# Side-chain substitutions in a minibinder against a fibronectin type III domain-containing protein

The target was a fibronectin type III domain-containing protein, with the sequence: MQFRIEDSSTKNGAATLIATTSAKSYTITGLKPRTNYWFHVYSWNGIREGAGSWLAVNTHGIRIRVPTTLTVGTTYTVTYLEYPLGSVPIGTEPSGFFGGGNRQTLSVEVVSVANGISTLEILSSFDKFSDNKLMQRLDDGSFGVFDGVKAIYFKN

The starting design was a 65-residue minibinder: MPTIILNLPLLNIIKNLEDGEEEVVELSSGREVVIKKDGDLYLVDGDIYAEDAEEAYEILMELEQ

The two are predicted to dock like this:
């Protein structure tokens, strides 16, 4: 037995085939954060589609983990930076004057806390950073993490 | 980027239940959960009613966690 997975912007709307698979699970990757999707999933015998289901999915925002205990529901601001060519060490910030076009602030909310680690979720559809990165504690007591030449900083 | 994991056989099983029919679903934890079609509704784990197969599926996926 095979399954087909399609996506659409609307329930029962025109849909685009994502995959045909015989696997018992399927992982959908590359979804935009904080975005509504409809997925149409149905069985496929090679000739005809069987009964299908439409699943509504609302993706979460990009999440960043920080090794400190915060309070669920609290909002903060973090700083996003893009650095010029070449990476810089974590905890070093180049002059924003020469790279300042790619600095922005992001609102975040604490969505979970466990084992001395808090998870911050970006409250917008911002998509320029990898999900679930773990910050490092910096010498000044703040936190930072790189994703290539991109960085997010959090000062508690 | 966010990802979503689909349990394709489970969704198909729930969708194909007929009135009065039930299936036993084994969660990854080893816990067994019964899904029954009860008229137009789905009874999950003998306790929670869902209005359609998709809601029943979502309840089961929450129990997986």
């Amino acid at each position: 037995m095979q399954f087909r997975i399609e996506d659409s912007s609307t329930k029962n709307g025109a849909a685009t085939l994502i995959a045909t698979t015989s696997a018992k699970s399927y992982t959908i990757t590359g979804l935009k954060p904080r975005t509504n999707y409809w997925f149409h999933v149905y069985s496929w015998n090679g000739i005809r589609e069987g009964a299908g289901s439409w699943l509504a999915v609302n993706t979460h925002g990009i999440r960043i983990r920080v090794p400190t205990t915060l309070t669920v529901g609290t909002t903060y601001t973090v700083t996003y930076l893009e650095y010029p060519l070449g990476s810089v060490p974590i905890g070093t910030e180049p002059s924003g004057f020469f790279g300042g076009g790619n600095r922005q602030t992001l609102s975040v909310e604490v969505v979970s806390v466990a084992n001395g680690i808090s998870t911050l979720e970006i409250l917008s559809s911002f998509d320029k950073f990898s999900d679930n990165k773990l910050m490092q504690r910096l010498d000044d007591g703040s936190f930072g993490v790189f994703d290539g030449v991109k960085a997010i900083y959090f000062k508690n | 980027m966010p990802t979503i994991i689909l349990n394709l056989p489970l969704l198909n099983i729930i969708k194909n239940l007929e009135d009065g029919e039930e299936e036993v679903v084994e969660l990854s934890s080893g816990r067994e959960v019964v899904i029954k079609k009860d008229g137009d509704l789905y009874l999950v784990d003998g306790d929670i009613y869902a209005e359609d197969a998709e809601e029943a599926y979502e309840i089961l996926m929450e129990l997986e966690q």

The binder's N-terminal loop lay against the target loop around K32 and P33, and its first strand paired with the target strand at Y26 and I28. Its first helix reached target F3, K24 and V41, while its second helix met target S53 and L55. All structures and effects described here came from computation, and none was measured experimentally. Each mutant was compared with the template, the best design up to that point.

## The N-terminal loop and strand

The first substitution, P2L, replaced a binder proline that rested against target K32, P33, T59 and H60. Predicted affinity fell, and the mutant could not be placed reliably on the target. The rigid proline ring may have held the loop in a shape suited to this surface.

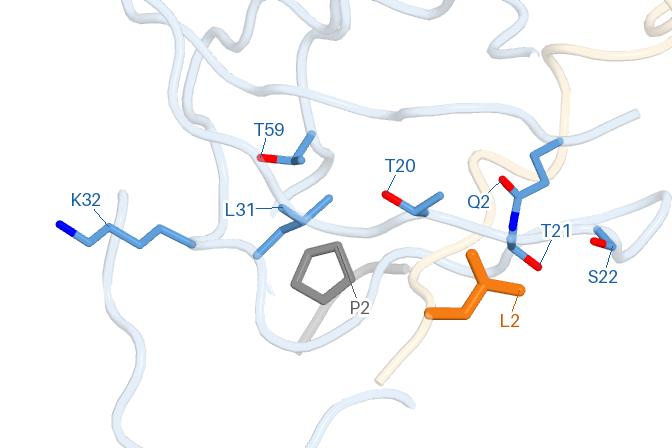
P2L overlaid on the template's pose near target L31, K32 and T59, with the old side chain gray, the new one orange and target residues blue. These views use one predicted model apiece and draw its polar contacts as dashes; the text follows the consensus of the predictions, so the two can differ.

In the binder strand, I5D changed an isoleucine that lay against target T27. This was computed to be unfavorable, leaving the binding mode uncertain. Aspartate is a poor strand former, which may have weakened the pairing.

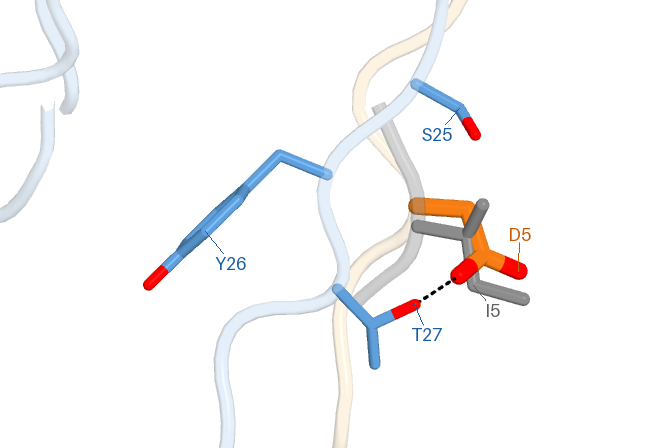
I5D beside target S25, Y26 and T27.

## The two helices and the middle of the strand

Binder E54, in the second helix, hydrogen-bonded to target S53 and touched L55. The E54L mutant scored below the template and had no dependable docked position. A leucine side chain cannot form that hydrogen bond, a plausible cause.

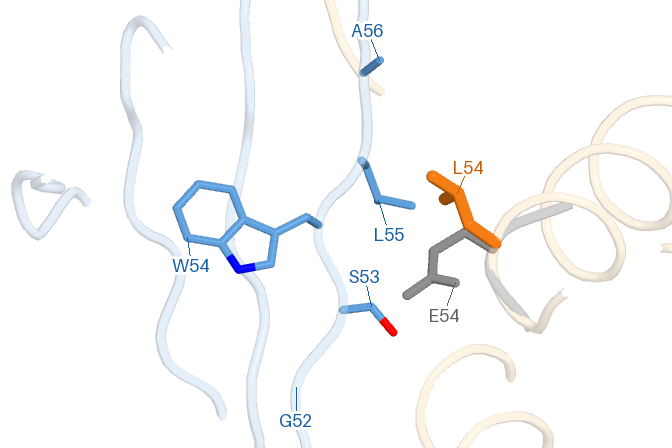
E54L overlaid on the template's pose near target S53, W54 and L55.

I5T again replaced the binder isoleucine next to target T27. Predicted affinity rose, and this mutant became the template. The threonine hydrogen-bonded to target T27 and binder T3 gained contact with the same residue, although binder L6 lost contact with target I28. Threonine probably suited the position because it kept the β-branching that strands favor while offering a hydroxyl to a polar neighbor.

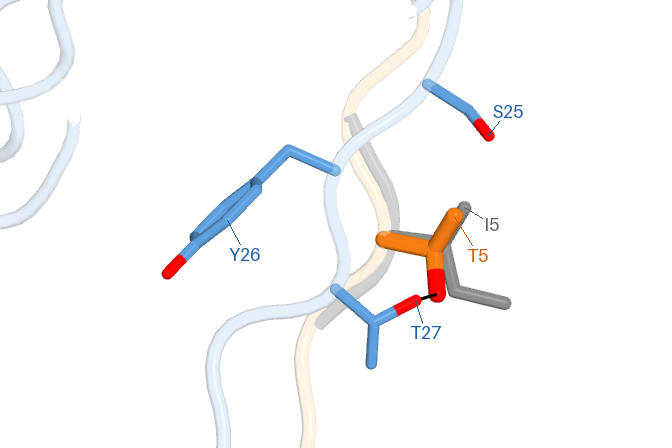
I5T beside target S25, Y26 and T27.

E54Y put an aromatic ring in place of the binder glutamate bonded to target S53. The mutant ranked far worse, with no well-defined complex. Although tyrosine can form hydrogen bonds, its bulky ring probably could not reproduce the glutamate's geometry.

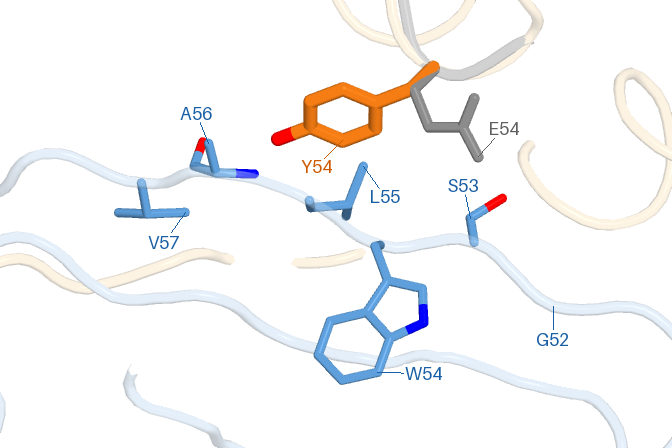
E54Y overlaid on the template's pose near target S53, L55 and V57.

In the first helix, L8V shortened a binder leucine that contacted target F3, I5 and K24 and shared a backbone hydrogen bond with K24. Predicted affinity fell sharply, and the docking became uncertain. Valine has less reach and is less suited to helices, so both packing and local shape may have suffered.

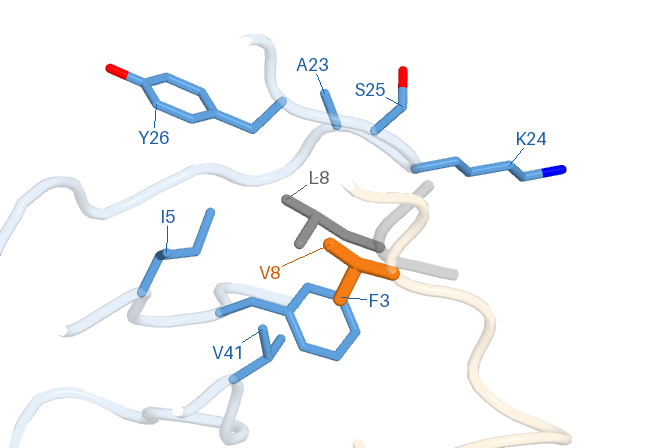
L8V among target F3, I5, K24 and V41.

Binder Y57 lay against target L55. Its substitution, Y57K, was computed to be strongly unfavorable, and no reliable arrangement emerged. A flexible, charged lysine was presumably a poor replacement for a ring covering a hydrophobic side chain.

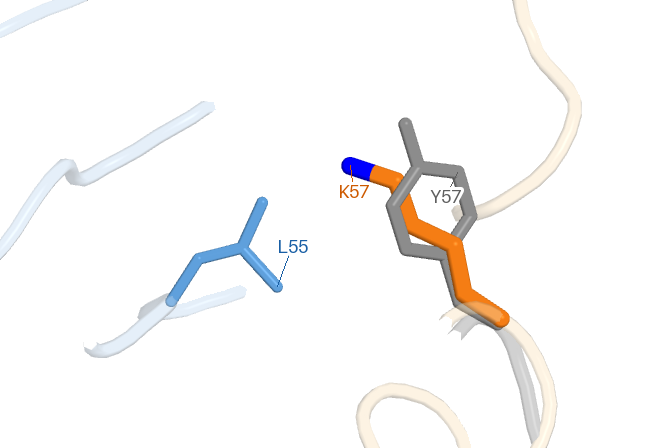
Y57K overlaid on the template's pose next to target L55.

T5Y exchanged the binder threonine that hydrogen-bonded to target T27. It scored far below the template, and its placement was doubtful. Tyrosine's hydroxyl sits much farther from the backbone and probably could not make the same bond.

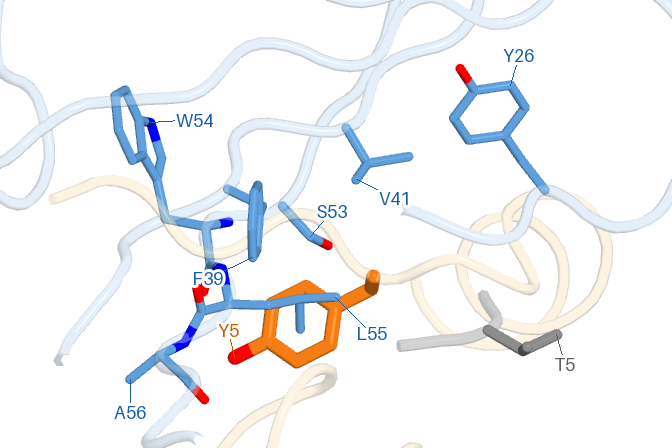
T5Y overlaid on the template's pose, with target Y26, F39, V41 and L55 drawn.

## The loop, the strand and the second helix

P2L was then made in the template carrying I5T, where the proline still touched target K32, P33, T59 and H60. Predicted affinity was again lower, without a settled binding mode. The threonine in the strand apparently did not relieve the loop's dependence on proline.

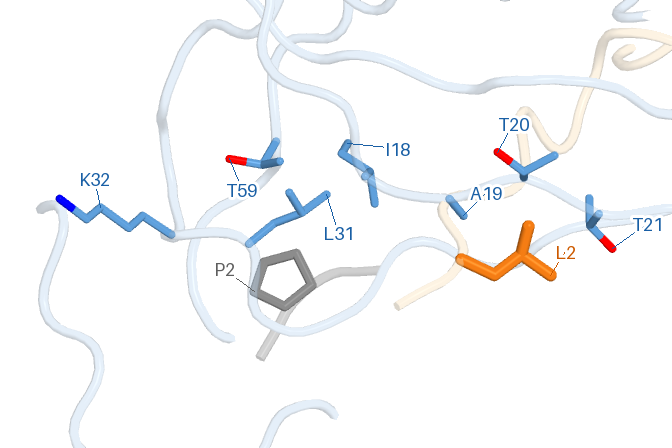
P2L overlaid on the template's pose near target T21, L31, K32 and T59.

Binder L6 touched target I5 and made a backbone hydrogen bond with Y26. L6D ranked worse and yielded no trustworthy complex. The likely cost was placing a charge among hydrophobic target side chains.

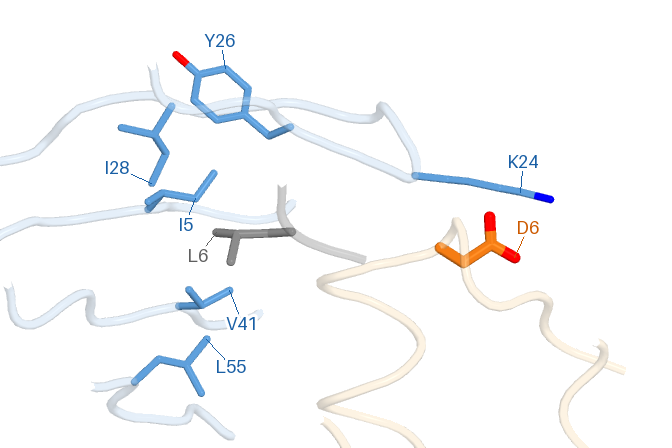
L6D overlaid on the template's pose among target I5, Y26, I28 and V41.

E58Q neutralized a second-helix glutamate that had no persistent contact with the target. Predicted affinity was essentially unchanged, and the substitution was not kept. The glutamine hydrogen-bonded to the backbone of target A56, and binder L6 regained contact with target I28. A bond at the rim of the interface may have done little more than replace one to water.

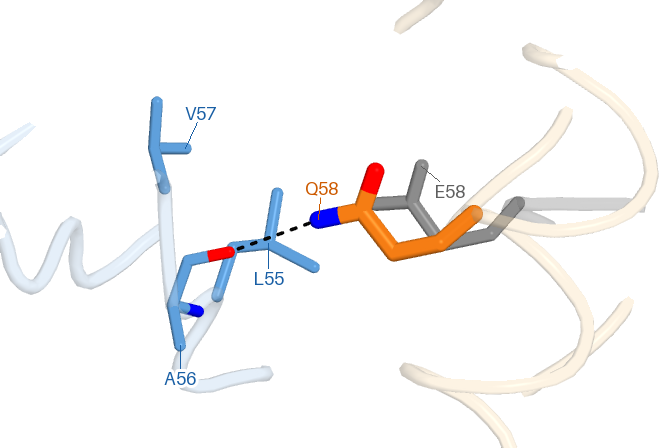
E58Q near target L55, A56 and V57.

E54K reversed the charge of the binder residue that met target S53 and L55. The change was computed to be unfavorable, and the binder's position became uncertain. Lysine's amine cannot accept a hydrogen bond from serine as a carboxylate can, which may explain the loss.

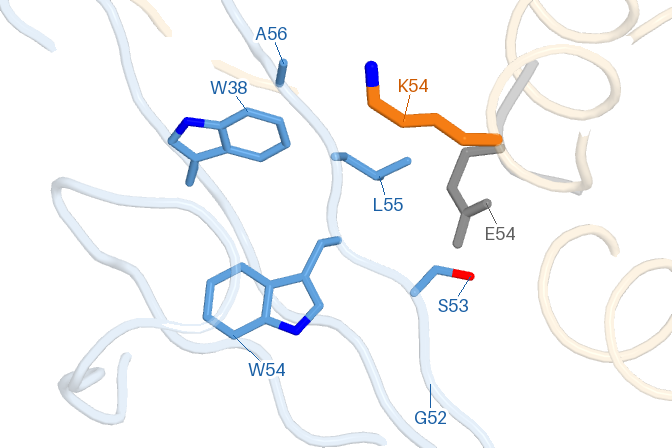
E54K overlaid on the template's pose near target G52, S53 and L55.

P2I placed a β-branched residue where the binder proline met target K32, P33, T59 and H60. This mutant scored below the template and could not be docked with confidence. As with leucine, hydrophobic character seemed unable to replace the ring's shape and rigidity.

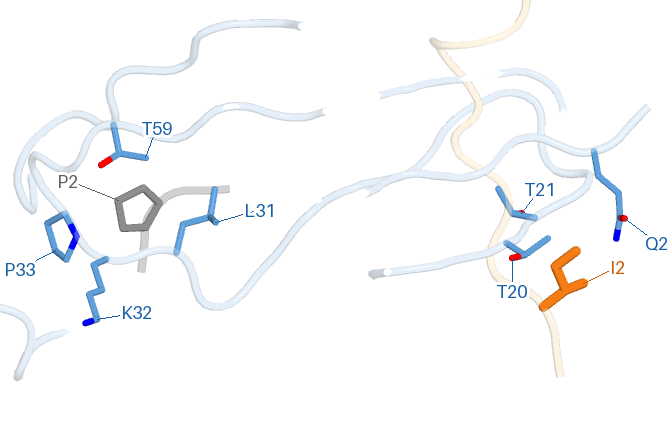
P2I overlaid on the template's pose near target K32, P33 and T59.

## The strand and the start of the first helix

Binder I4 made a backbone hydrogen bond with target I28 and touched L31. I4V ranked about level with the template, which was retained. Valine preserved both interactions and also contacted target V57, suggesting that either β-branched hydrophobic residue could serve.

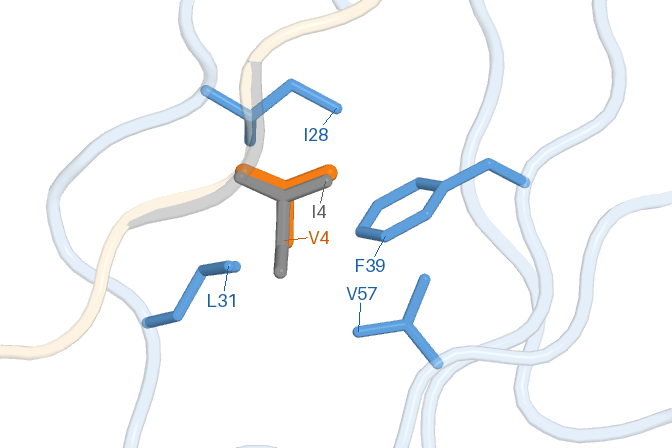
I4V among target I28, L31, F39 and V57.

T5N substituted an amide for the binder hydroxyl facing target T27. Predicted affinity fell, and the modelled binding mode was unreliable. Like aspartate, asparagine lacks β-branching and favors strands weakly, so polarity alone was probably insufficient.

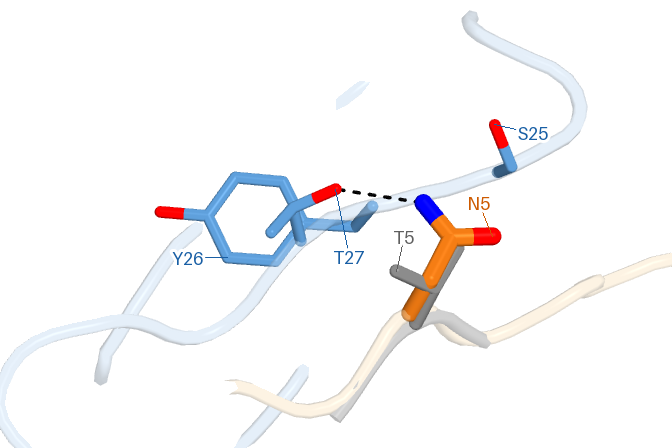
T5N beside target S25, Y26 and T27.

L6F enlarged the binder leucine that touched target I5 and paired with the Y26 backbone. The substitution was computed to be favorable and joined I5T in the template. Phenylalanine kept the backbone bond and reached target I28, F39, V41 and L55. Binder P2 gained contact and a backbone hydrogen bond with target L31, and binder I4 reached target F39, while binder T3 lost contact with target T27. The ring appeared to fill a hydrophobic hollow that leucine had only partly occupied.

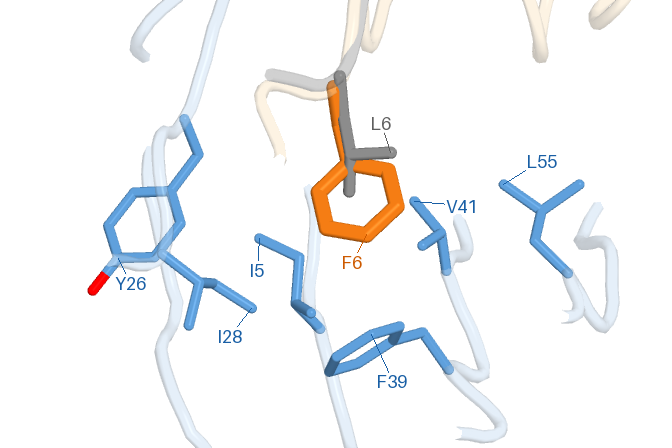
L6F among target I5, I28, F39, V41 and L55.

P9D replaced a first-helix proline that leaned on target K24. Predicted affinity rose substantially, and the substitution was carried forward. Aspartate kept that contact and added a backbone hydrogen bond with K24, while binder L8 gained contact with target S25. Proline lacks a backbone NH, so its removal probably made the new bond possible. Attraction to the lysine's charge may have helped, but no salt bridge was seen.

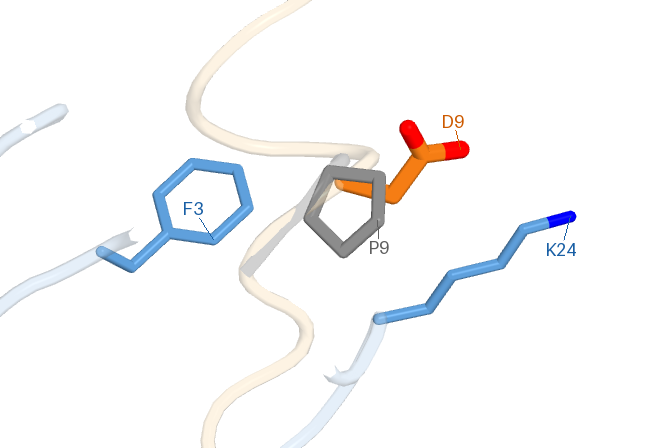
P9D near target F3 and K24.

## The second helix at target S53

E54D shortened the binder glutamate that hydrogen-bonded to target S53 and touched L55. The mutant ranked worse and was not adopted. Aspartate retained both interactions and added a hydrogen bond to the backbone of target W54. Binder K15 gained a hydrogen bond to target S53 but lost packing against G52, and binder L8 lost contact with target I5. These mixed changes did not clearly explain the result, though the shorter side chain may have shifted the helices.

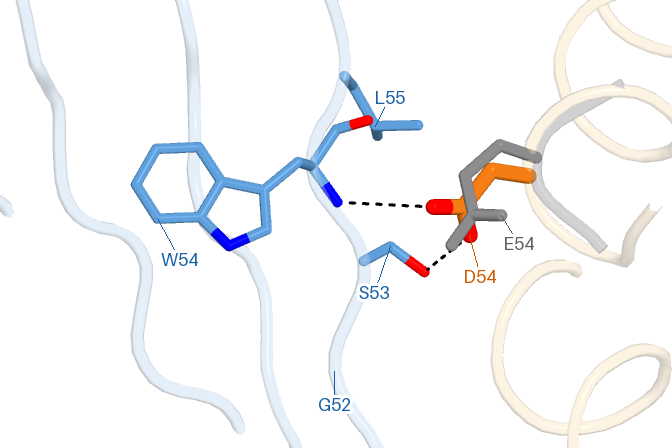
E54D beside target G52, S53, W54 and L55.

## The resulting interface

The best design, I5T+L6F+P9D, scored far above the starting design and had a confidently predicted interface. Its sequence was: MPTITFNLDLLNIIKNLEDGEEEVVELSSGREVVIKKDGDLYLVDGDIYAEDAEEAYEILMELEQ

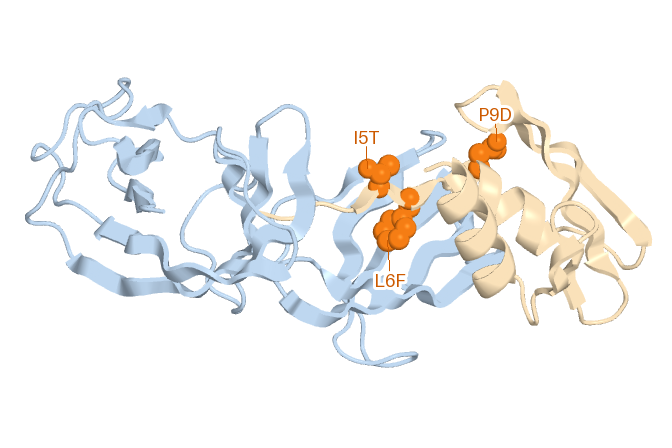
The final complex, with the target pale blue, the binder pale orange and the substituted side chains as orange spheres.

The predictions favored a binder whose backbone paired along target K24, Y26, I28 and L31. Along this stretch they preferred proline at binder position 2, isoleucine or valine at 4, threonine at 5 facing target T27, and phenylalanine at 6 against target I28, F39 and L55. In the helices they favored leucine at 8 against target F3 and I5, aspartate at 9 with its backbone free to bond to target K24, glutamate at 54 for target S53, and tyrosine at 57 over target L55.

The computed results argued against leucine or isoleucine at binder position 2, aspartate, asparagine or tyrosine at 5, and charge in place of the packing residues at 6 and 57. They also disfavored a shorter side chain at 8, proline at 9, and every replacement tried at 54, even one that kept the negative charge.